# Side-chain changes in a minibinder against a Dietzia DUF4352 protein

The site on this DUF4352 domain-containing protein from Dietzia poses a mixed chemical problem. Leucine, valine, methionine and tyrosine side chains lie among aspartates and exposed backbone groups, so a binder has to cover greasy surface without leaving polar atoms unpartnered.

Target sequence: MSAGEMIEQPAGKGGLIGCTGRDDCDLEFDVNSVSRHSCDSHSPEGDYELVRVEIEARARQEIAYPDALDVFNLGSWSALTDDGYTLRSLDVTANCPGSDYSLLMYGINAGEKVRNTIDFVVPTNVAKLQLQPAALDGGGWNWNITD

Starting binder, 94 residues: GFNFKASDELGDFLKENRREILKELKEAALKAKDPKIKEKAEEVMLAFQKFLAVEKSSPEFKEKLEEFLSALNDSPDLISEKLKEEFAERSKAN

Here is the predicted structure of the unmutated complex.
Amino acid sequence: MSAGEMIEQPAGKGGLIGCTGRDDCDLEFDVNSVSRHSCDSHSPEGDYELVRVEIEARARQEIAYPDALDVFNLGSWSALTDDGYTLRSLDVTANCPGSDYSLLMYGINAGEKVRNTIDFVVPTNVAKLQLQPAALDGGGWNWNITD
Amino acid sequence: GFNFKASDELGDFLKENRREILKELKEAALKAKDPKIKEKAEEVMLAFQKFLAVEKSSPEFKEKLEEFLSALNDSPDLISEKLKEEFAERSKAN
């Protein structure tokens, strides 16, 4: 993947990180859905909503680039508003049933496969969620928020 | 308890040493036998990551730094004595 490139992805697609060859990558992930969510145990104030990300990640046993194991940290995520502004420093919550943001908090270990369900708290005018790990020098992926 | 104070120097140190600091916080959370200590460690980690996501030129820089330090000051043993000394050195004392 070229540095600095943003790739718009459909649901069910993700990316590869830490590649030493075309098919030889430290980490593979898929974002299965990015959708508006609601739950009784966390009702965001006024102009905020929950956006739920379903993500799967798989790290190989031998890691060439250790930084690949922590690319899902909060600082790698941002939101794009419907009028083109990037919002950083997103809030997250673990209060909704099914929430599991351990991948965001702790990263992934070599040889591990994980599924996570991450609930972001974002303004209602957010159109896309983005993942831009520092290791990619401005490149990354984004997904349209559905529902 | 501890009273780490926000400063530009501390903010720069935190960003430059973010991996070491996160490693210590992660280890504290994983080693915690008391669920309340684990919950506090995760709270501090989240506040730190929110601070790391903000540029120094942002109007939110000081606010996010203060939120992190406030959370850490409640539970300073989450980090090593070495890091406590580095934080204290770069804080403006009361």

All structures and outcomes here come from computational prediction and may not match real binding.

The binder initially meets the target with two helices. On helix 1, Arg19 pairs with target Asp67, while Lys26, Ala29 and Leu30 gather around target Tyr106. On helix 2, Glu42, Met45 and Leu46 cover target Met105, Gln49 touches target Leu74, and Lys50 pairs with target Asp91. Every change is made in the binder, and each variant is compared with the parent sequence, the best design up to that point.

## Val29 and Tyr46

With valine in place of Ala29 and tyrosine in place of Leu46, the variant is a poorer predicted binder. Val29 still touches target Tyr106. Tyr46 keeps the leucine's contacts with target Val92 and Met105, reaches Leu74, and hydrogen-bonds to Asp91 and the Val92 backbone. However, binder Leu30 and Glu42 lose their packing around the target's Met105–Tyr106 patch. The added bulk may disturb that fit, though neither change can be singled out.

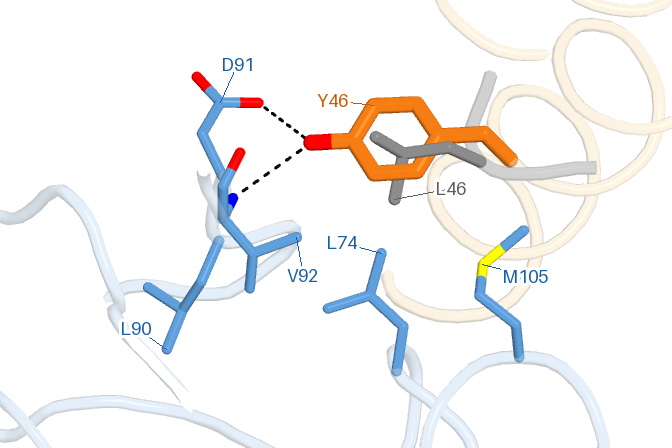
Tyrosine (orange) in place of Leu46 (gray), with target Leu74, Asp91, Val92 and Met105 in blue. Here and below, any dashes link polar atoms that lie close in one sampled model; the description keeps to bonds found in a majority of the models.

## Tyr61

Tyrosine in place of Phe61 leaves the modelled interface about the same. Neither ring makes steady contact with the target from this helix 3 position, and the parent sequence stays.

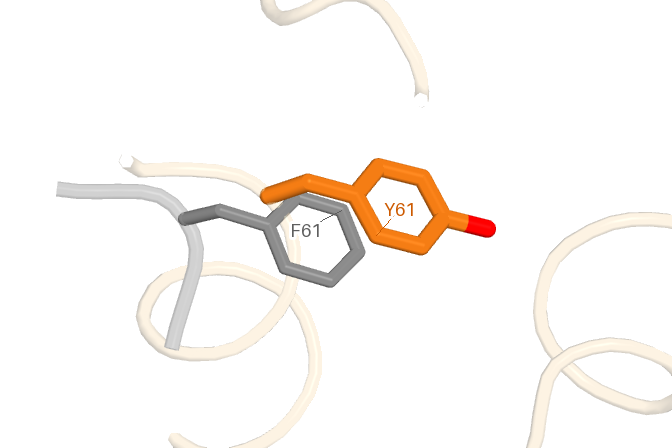
Tyrosine in place of Phe61, with no target residue close enough to draw.

## Arg26 and Asp42

Arginine in place of Lys26, together with aspartate in place of Glu42, makes no real difference to predicted binding. Arg26 still lies against target Tyr106, but trades the hydrogen bond to its backbone for bonds to Asn109 and the Gly107 backbone and a salt bridge with Glu112. The shorter Asp42 keeps its hydrogen bond to target Tyr106 but no longer packs against that residue or Met105. Gains and losses may cancel, and neither change is kept.

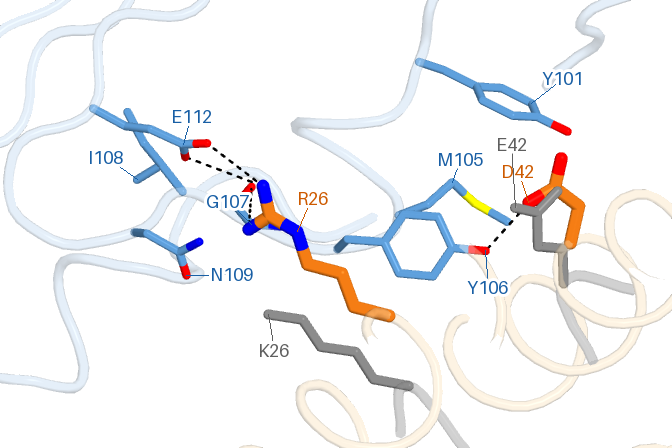
Arginine in place of Lys26 and aspartate in place of Glu42, near target Met105, Tyr106, Asn109 and Glu112.

## Arg26

Arginine in place of Lys26, on its own, gives a better predicted binder. Still resting on target Tyr106, it now forms a salt bridge with Asp70 and hydrogen-bonds to the backbone of Met105 instead of Tyr106. The broad guanidinium group probably helps by serving a carboxylate and a backbone carbonyl at once. The comparison also suggests that Asp42 offset this benefit in the previous variant. Arg26 joins the parent sequence.

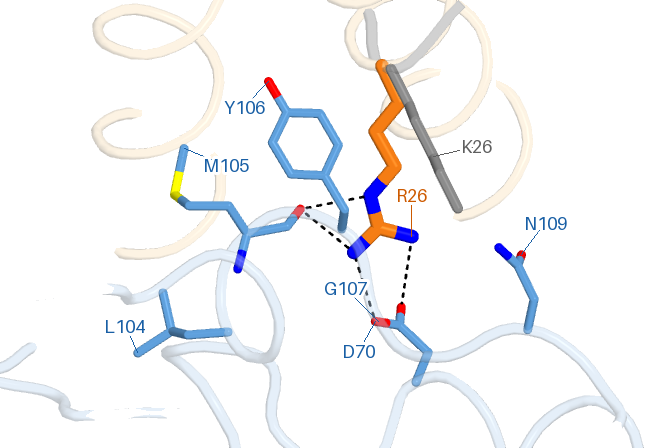
Arginine in place of Lys26, beside target Asp70, Met105 and Tyr106.

## Phe26 and His50

With phenylalanine in place of Arg26 and histidine in place of Lys50, the modelled interface deteriorates sharply. No reliable binding arrangement emerges, so new contacts cannot be described. In the parent sequence, Arg26 pairs with target Asp70, and Lys50 pairs with Asp91 while touching Leu74 and Ser89. Losing positive charge at both places is a plausible cause.

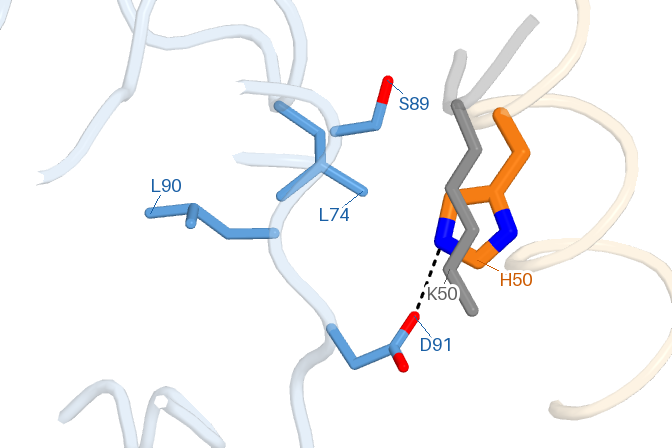
Histidine in place of Lys50, near target Leu74, Ser89 and Asp91.

## His26 and Phe46

Histidine in place of Arg26 and phenylalanine in place of Leu46 make a far poorer predicted binder. The model cannot place it on the target with confidence. Histidine is shorter than arginine and mostly neutral, so it is unlikely to sustain the bridge to target Asp70. Any effect of the larger ring over target Val92 and Met105 cannot be separated from this.

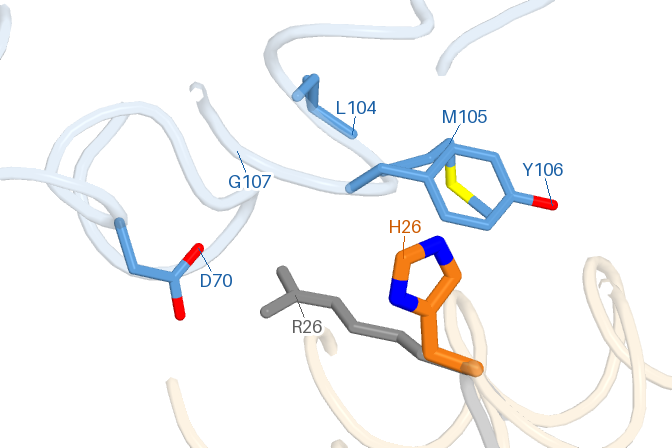
Histidine in place of Arg26, overlaid on the earlier design's pose near target Asp70, Met105 and Tyr106.

## Thr54

Threonine in place of Val54 leaves predicted binding essentially level. Both of these similarly sized residues only graze target Ser89 from a binder loop. Binder Lys50 and Ala53 lose contacts with that serine at no evident cost, suggesting that those contacts matter little. Valine stays.

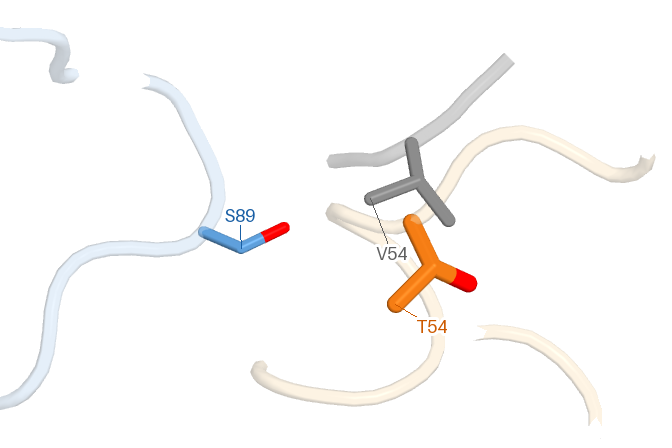
Threonine in place of Val54, near target Ser89.

## Leu29 and Thr53

When leucine is put in place of Ala29 and threonine in place of Ala53, the modelled interface deteriorates. Leu29 remains against target Tyr106, while Thr53 keeps the contact with Ser89, adds a backbone hydrogen bond to it and reaches Leu74. Binder Gln49 gains contacts too, but Arg26 exchanges its bonds to target Asp70 and the Met105 backbone for one to the Tyr106 backbone, and binder Met45 leaves Tyr106. The lost salt bridge may outweigh the gains. Both alanines are retained.

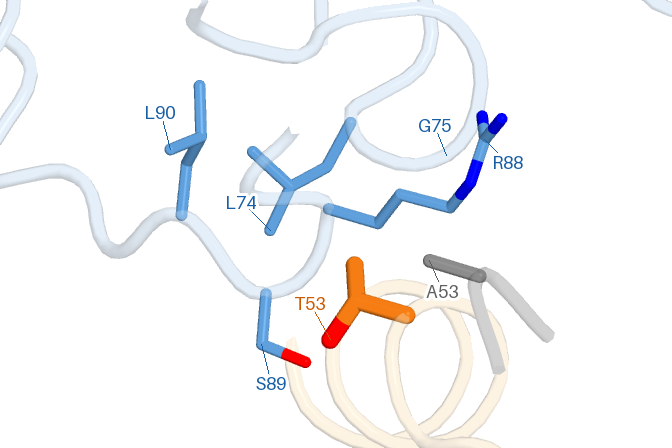
Threonine in place of Ala53, near target Leu74, Gly75 and Ser89.

## Asn26 and Tyr30

Asparagine in place of Arg26, combined with tyrosine in place of Leu30, yields a much poorer predicted binder. No trustworthy complex is found. Both original residues lie against target Tyr106. Asparagine lacks the charge and reach that arginine offers target Asp70, and the new tyrosine may also crowd the site.

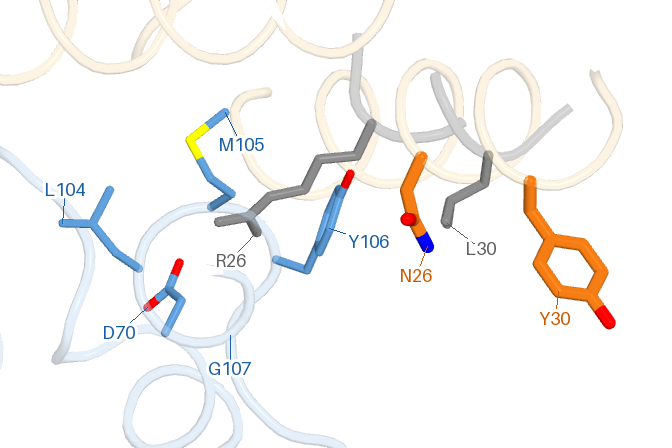
Asparagine in place of Arg26 and tyrosine in place of Leu30, near target Asp70, Met105 and Tyr106.

## Tyr48 and Leu54

With tyrosine in place of Phe48 and leucine in place of Val54, the modelled interface improves. Residue 48, on helix 2, has no steady target contact before or after. Leu54 settles against target Ser89, which valine only brushed. Its longer reach may help, but an indirect effect of Tyr48 cannot be excluded. Both are carried forward.

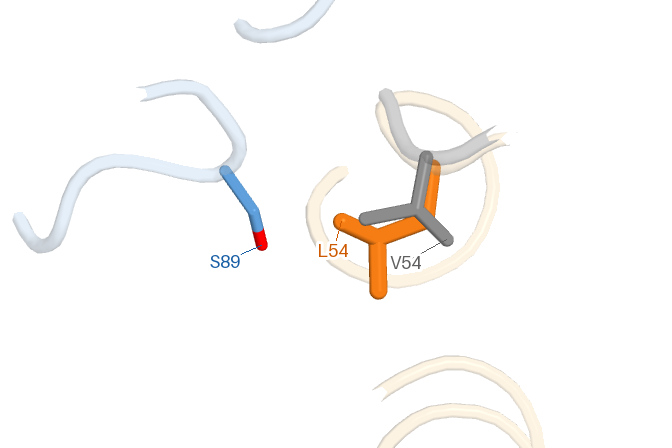
Leucine in place of Val54, beside target Ser89.

## Leu38 and Ala42

Leucine in place of Lys38 and alanine in place of Glu42 produce a far poorer predicted binder. Its position on the target becomes uncertain. In the parent sequence, both helix 2 residues hydrogen-bond to target Tyr106, and Glu42 also packs against it and Met105. Neither new side chain can hydrogen-bond, which may leave the tyrosine without polar support from this helix.

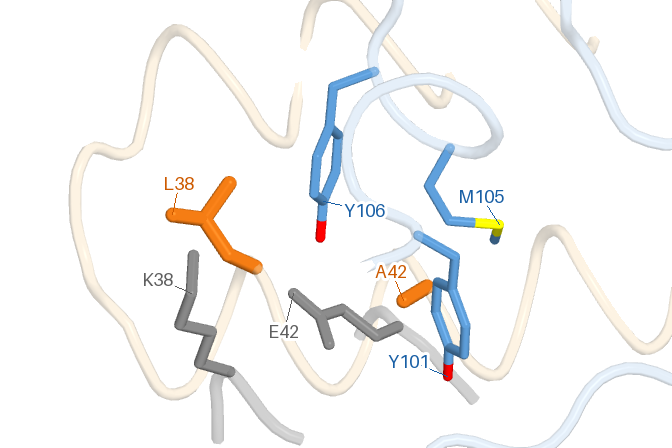
Alanine in place of Glu42 and leucine in place of Lys38, near target Tyr101, Met105 and Tyr106.

## Ile45 and Tyr61

Isoleucine in place of Met45, along with tyrosine in place of Phe61, gives a better predicted binder. Ile45 touches target Met105 but gives up the methionine's contact with Tyr106, and Tyr61 again has no steady target contact. Binder Arg18 now pairs with target Asp67, Glu42 hydrogen-bonds to target Tyr101, and Leu46 reaches target Leu74, while some contacts around target Ser89 and Asp91 disappear.

Tyr61 alone made no difference earlier, which points to the compact isoleucine letting the helices settle differently, although Ile45 is not tested alone. Both changes enter the parent sequence.

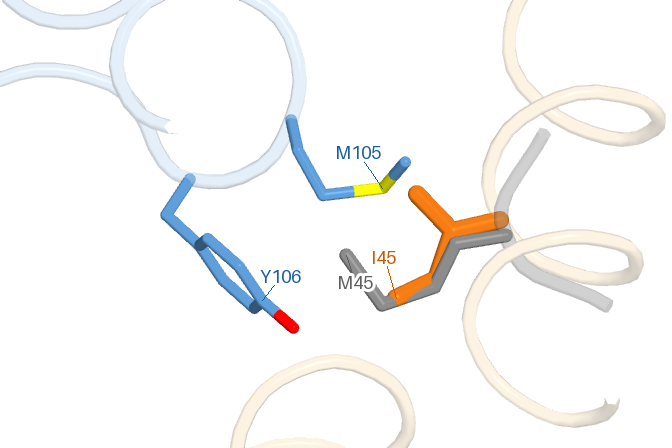
Isoleucine in place of Met45, near target Met105 and Tyr106.

## Lys85

Lysine in place of Glu85 has no appreciable effect on the modelled interface. The charge reversal falls on helix 4, where neither residue steadily contacts the target. It is not kept.

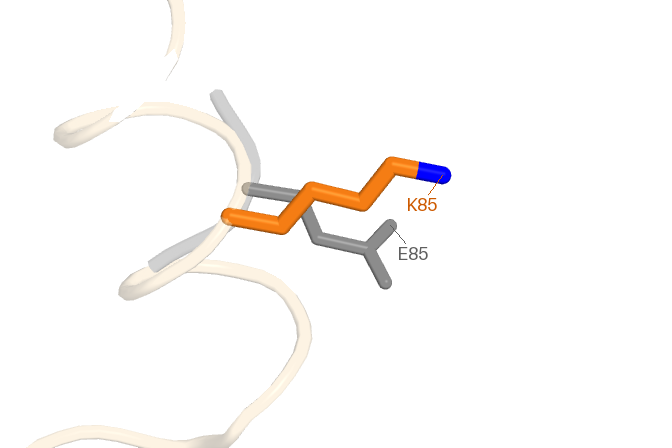
Lysine in place of Glu85, with no target residue near enough to show.

## Asp42 and Tyr46

With aspartate in place of Glu42 and tyrosine in place of Leu46, predicted binding holds steady. Asp42 still touches target Met105 and hydrogen-bonds to Tyr106, but loses the Tyr101 bond and the packing on Tyr106. Tyr46 covers target Val92 and Met105 and bonds to the Val92 backbone, giving up Leu74. Binder Lys38 and Ile45 pick up contacts with target Tyr106, while Arg18 loses its salt bridge. This looks like an even exchange, and the parent sequence stands.

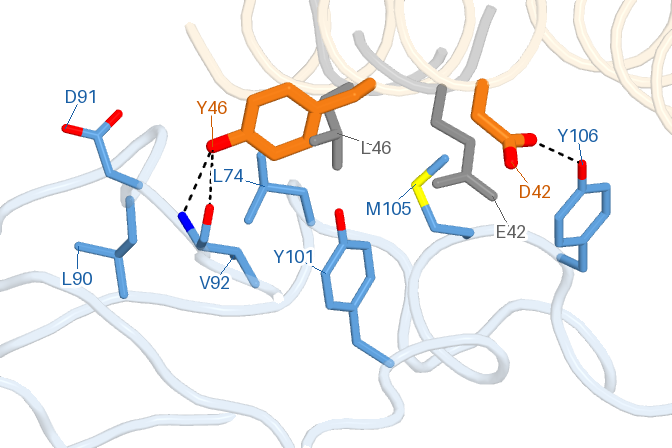
Tyrosine in place of Leu46 and aspartate in place of Glu42, near target Val92, Tyr101, Met105 and Tyr106.

## Gly53

Glycine in place of Ala53 gives a comparable predicted binder. Without the methyl group, packing against target Gly75 becomes marginal, and binder Glu42 also loses its bond to target Tyr101. A new backbone hydrogen bond between binder Gln49 and target Gly75, and contact between binder Leu54 and target Arg88, may compensate. Alanine stays.

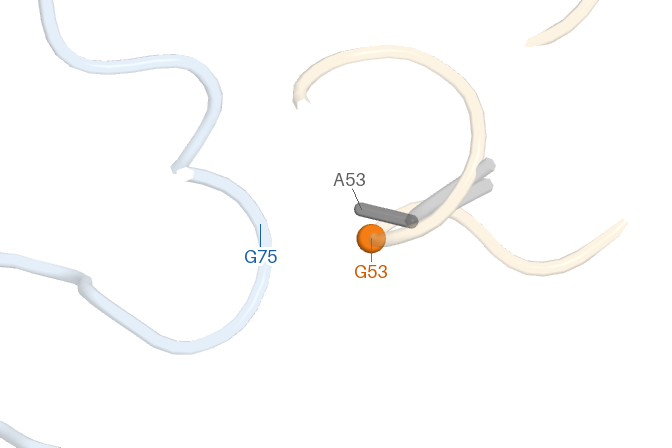
Glycine in place of Ala53, near target Gly75.

## Trp26

With tryptophan in place of Arg26, the modelled interface deteriorates severely. No dependable complex is predicted, and here a single change is responsible. The bulky, neutral indole cannot form the salt bridge with target Asp70 and probably fits badly beside Met105 and Tyr106.

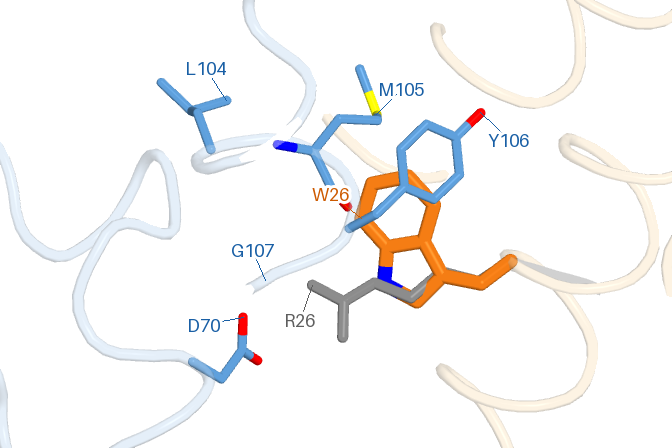
Tryptophan in place of Arg26, overlaid on the earlier design's pose near target Asp70, Met105 and Tyr106.

## What this target wants from a binder

The best design carries Arg26, Ile45, Tyr48, Leu54 and Tyr61. It is a far better predicted binder than the starting sequence, with a confidently modelled interface.

Final sequence: GFNFKASDELGDFLKENRREILKELREAALKAKDPKIKEKAEEVILAYQKFLALEKSSPEYKEKLEEFLSALNDSPDLISEKLKEEFAERSKAN

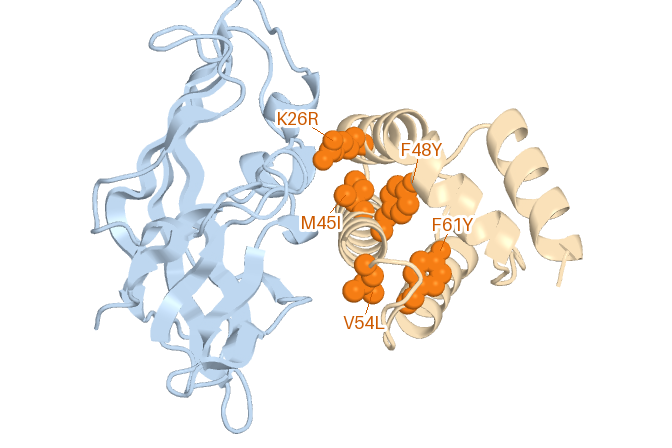
The final complex, with the target pale blue, the binder pale orange and the changed side chains as orange spheres.

The predictions favor long, positively charged side chains facing the target's aspartates. The clearest case is binder position 26, where arginine reaches Asp70, the Met105 backbone and Tyr106 together. Lysine serves less well, and every variant with an aromatic residue or asparagine there fares much worse. Binder Arg18 and Arg19 meet target Asp67, and Lys50 meets target Asp91.

Around target Met105 and Tyr106, the models favor modest aliphatic residues (binder Ala29, Leu30, Ile45 and Leu46) alongside a hydrogen-bonding carboxylate at position 42. Glutamate suits that position, and aspartate brings no gain. Binder Gln49 supplies hydrogen bonds to the backbone of target Leu74 and Leu104, and a small residue suffices at position 53, opposite target Gly75.

The predictions argue against removing the charge at 26 or stripping the polar groups from 38 and 42 together. They also suggest caution about added bulk at 29 and 46, although those changes are only tested in pairs. Extra contacts at one position do not guarantee a better modelled interface when others are lost nearby.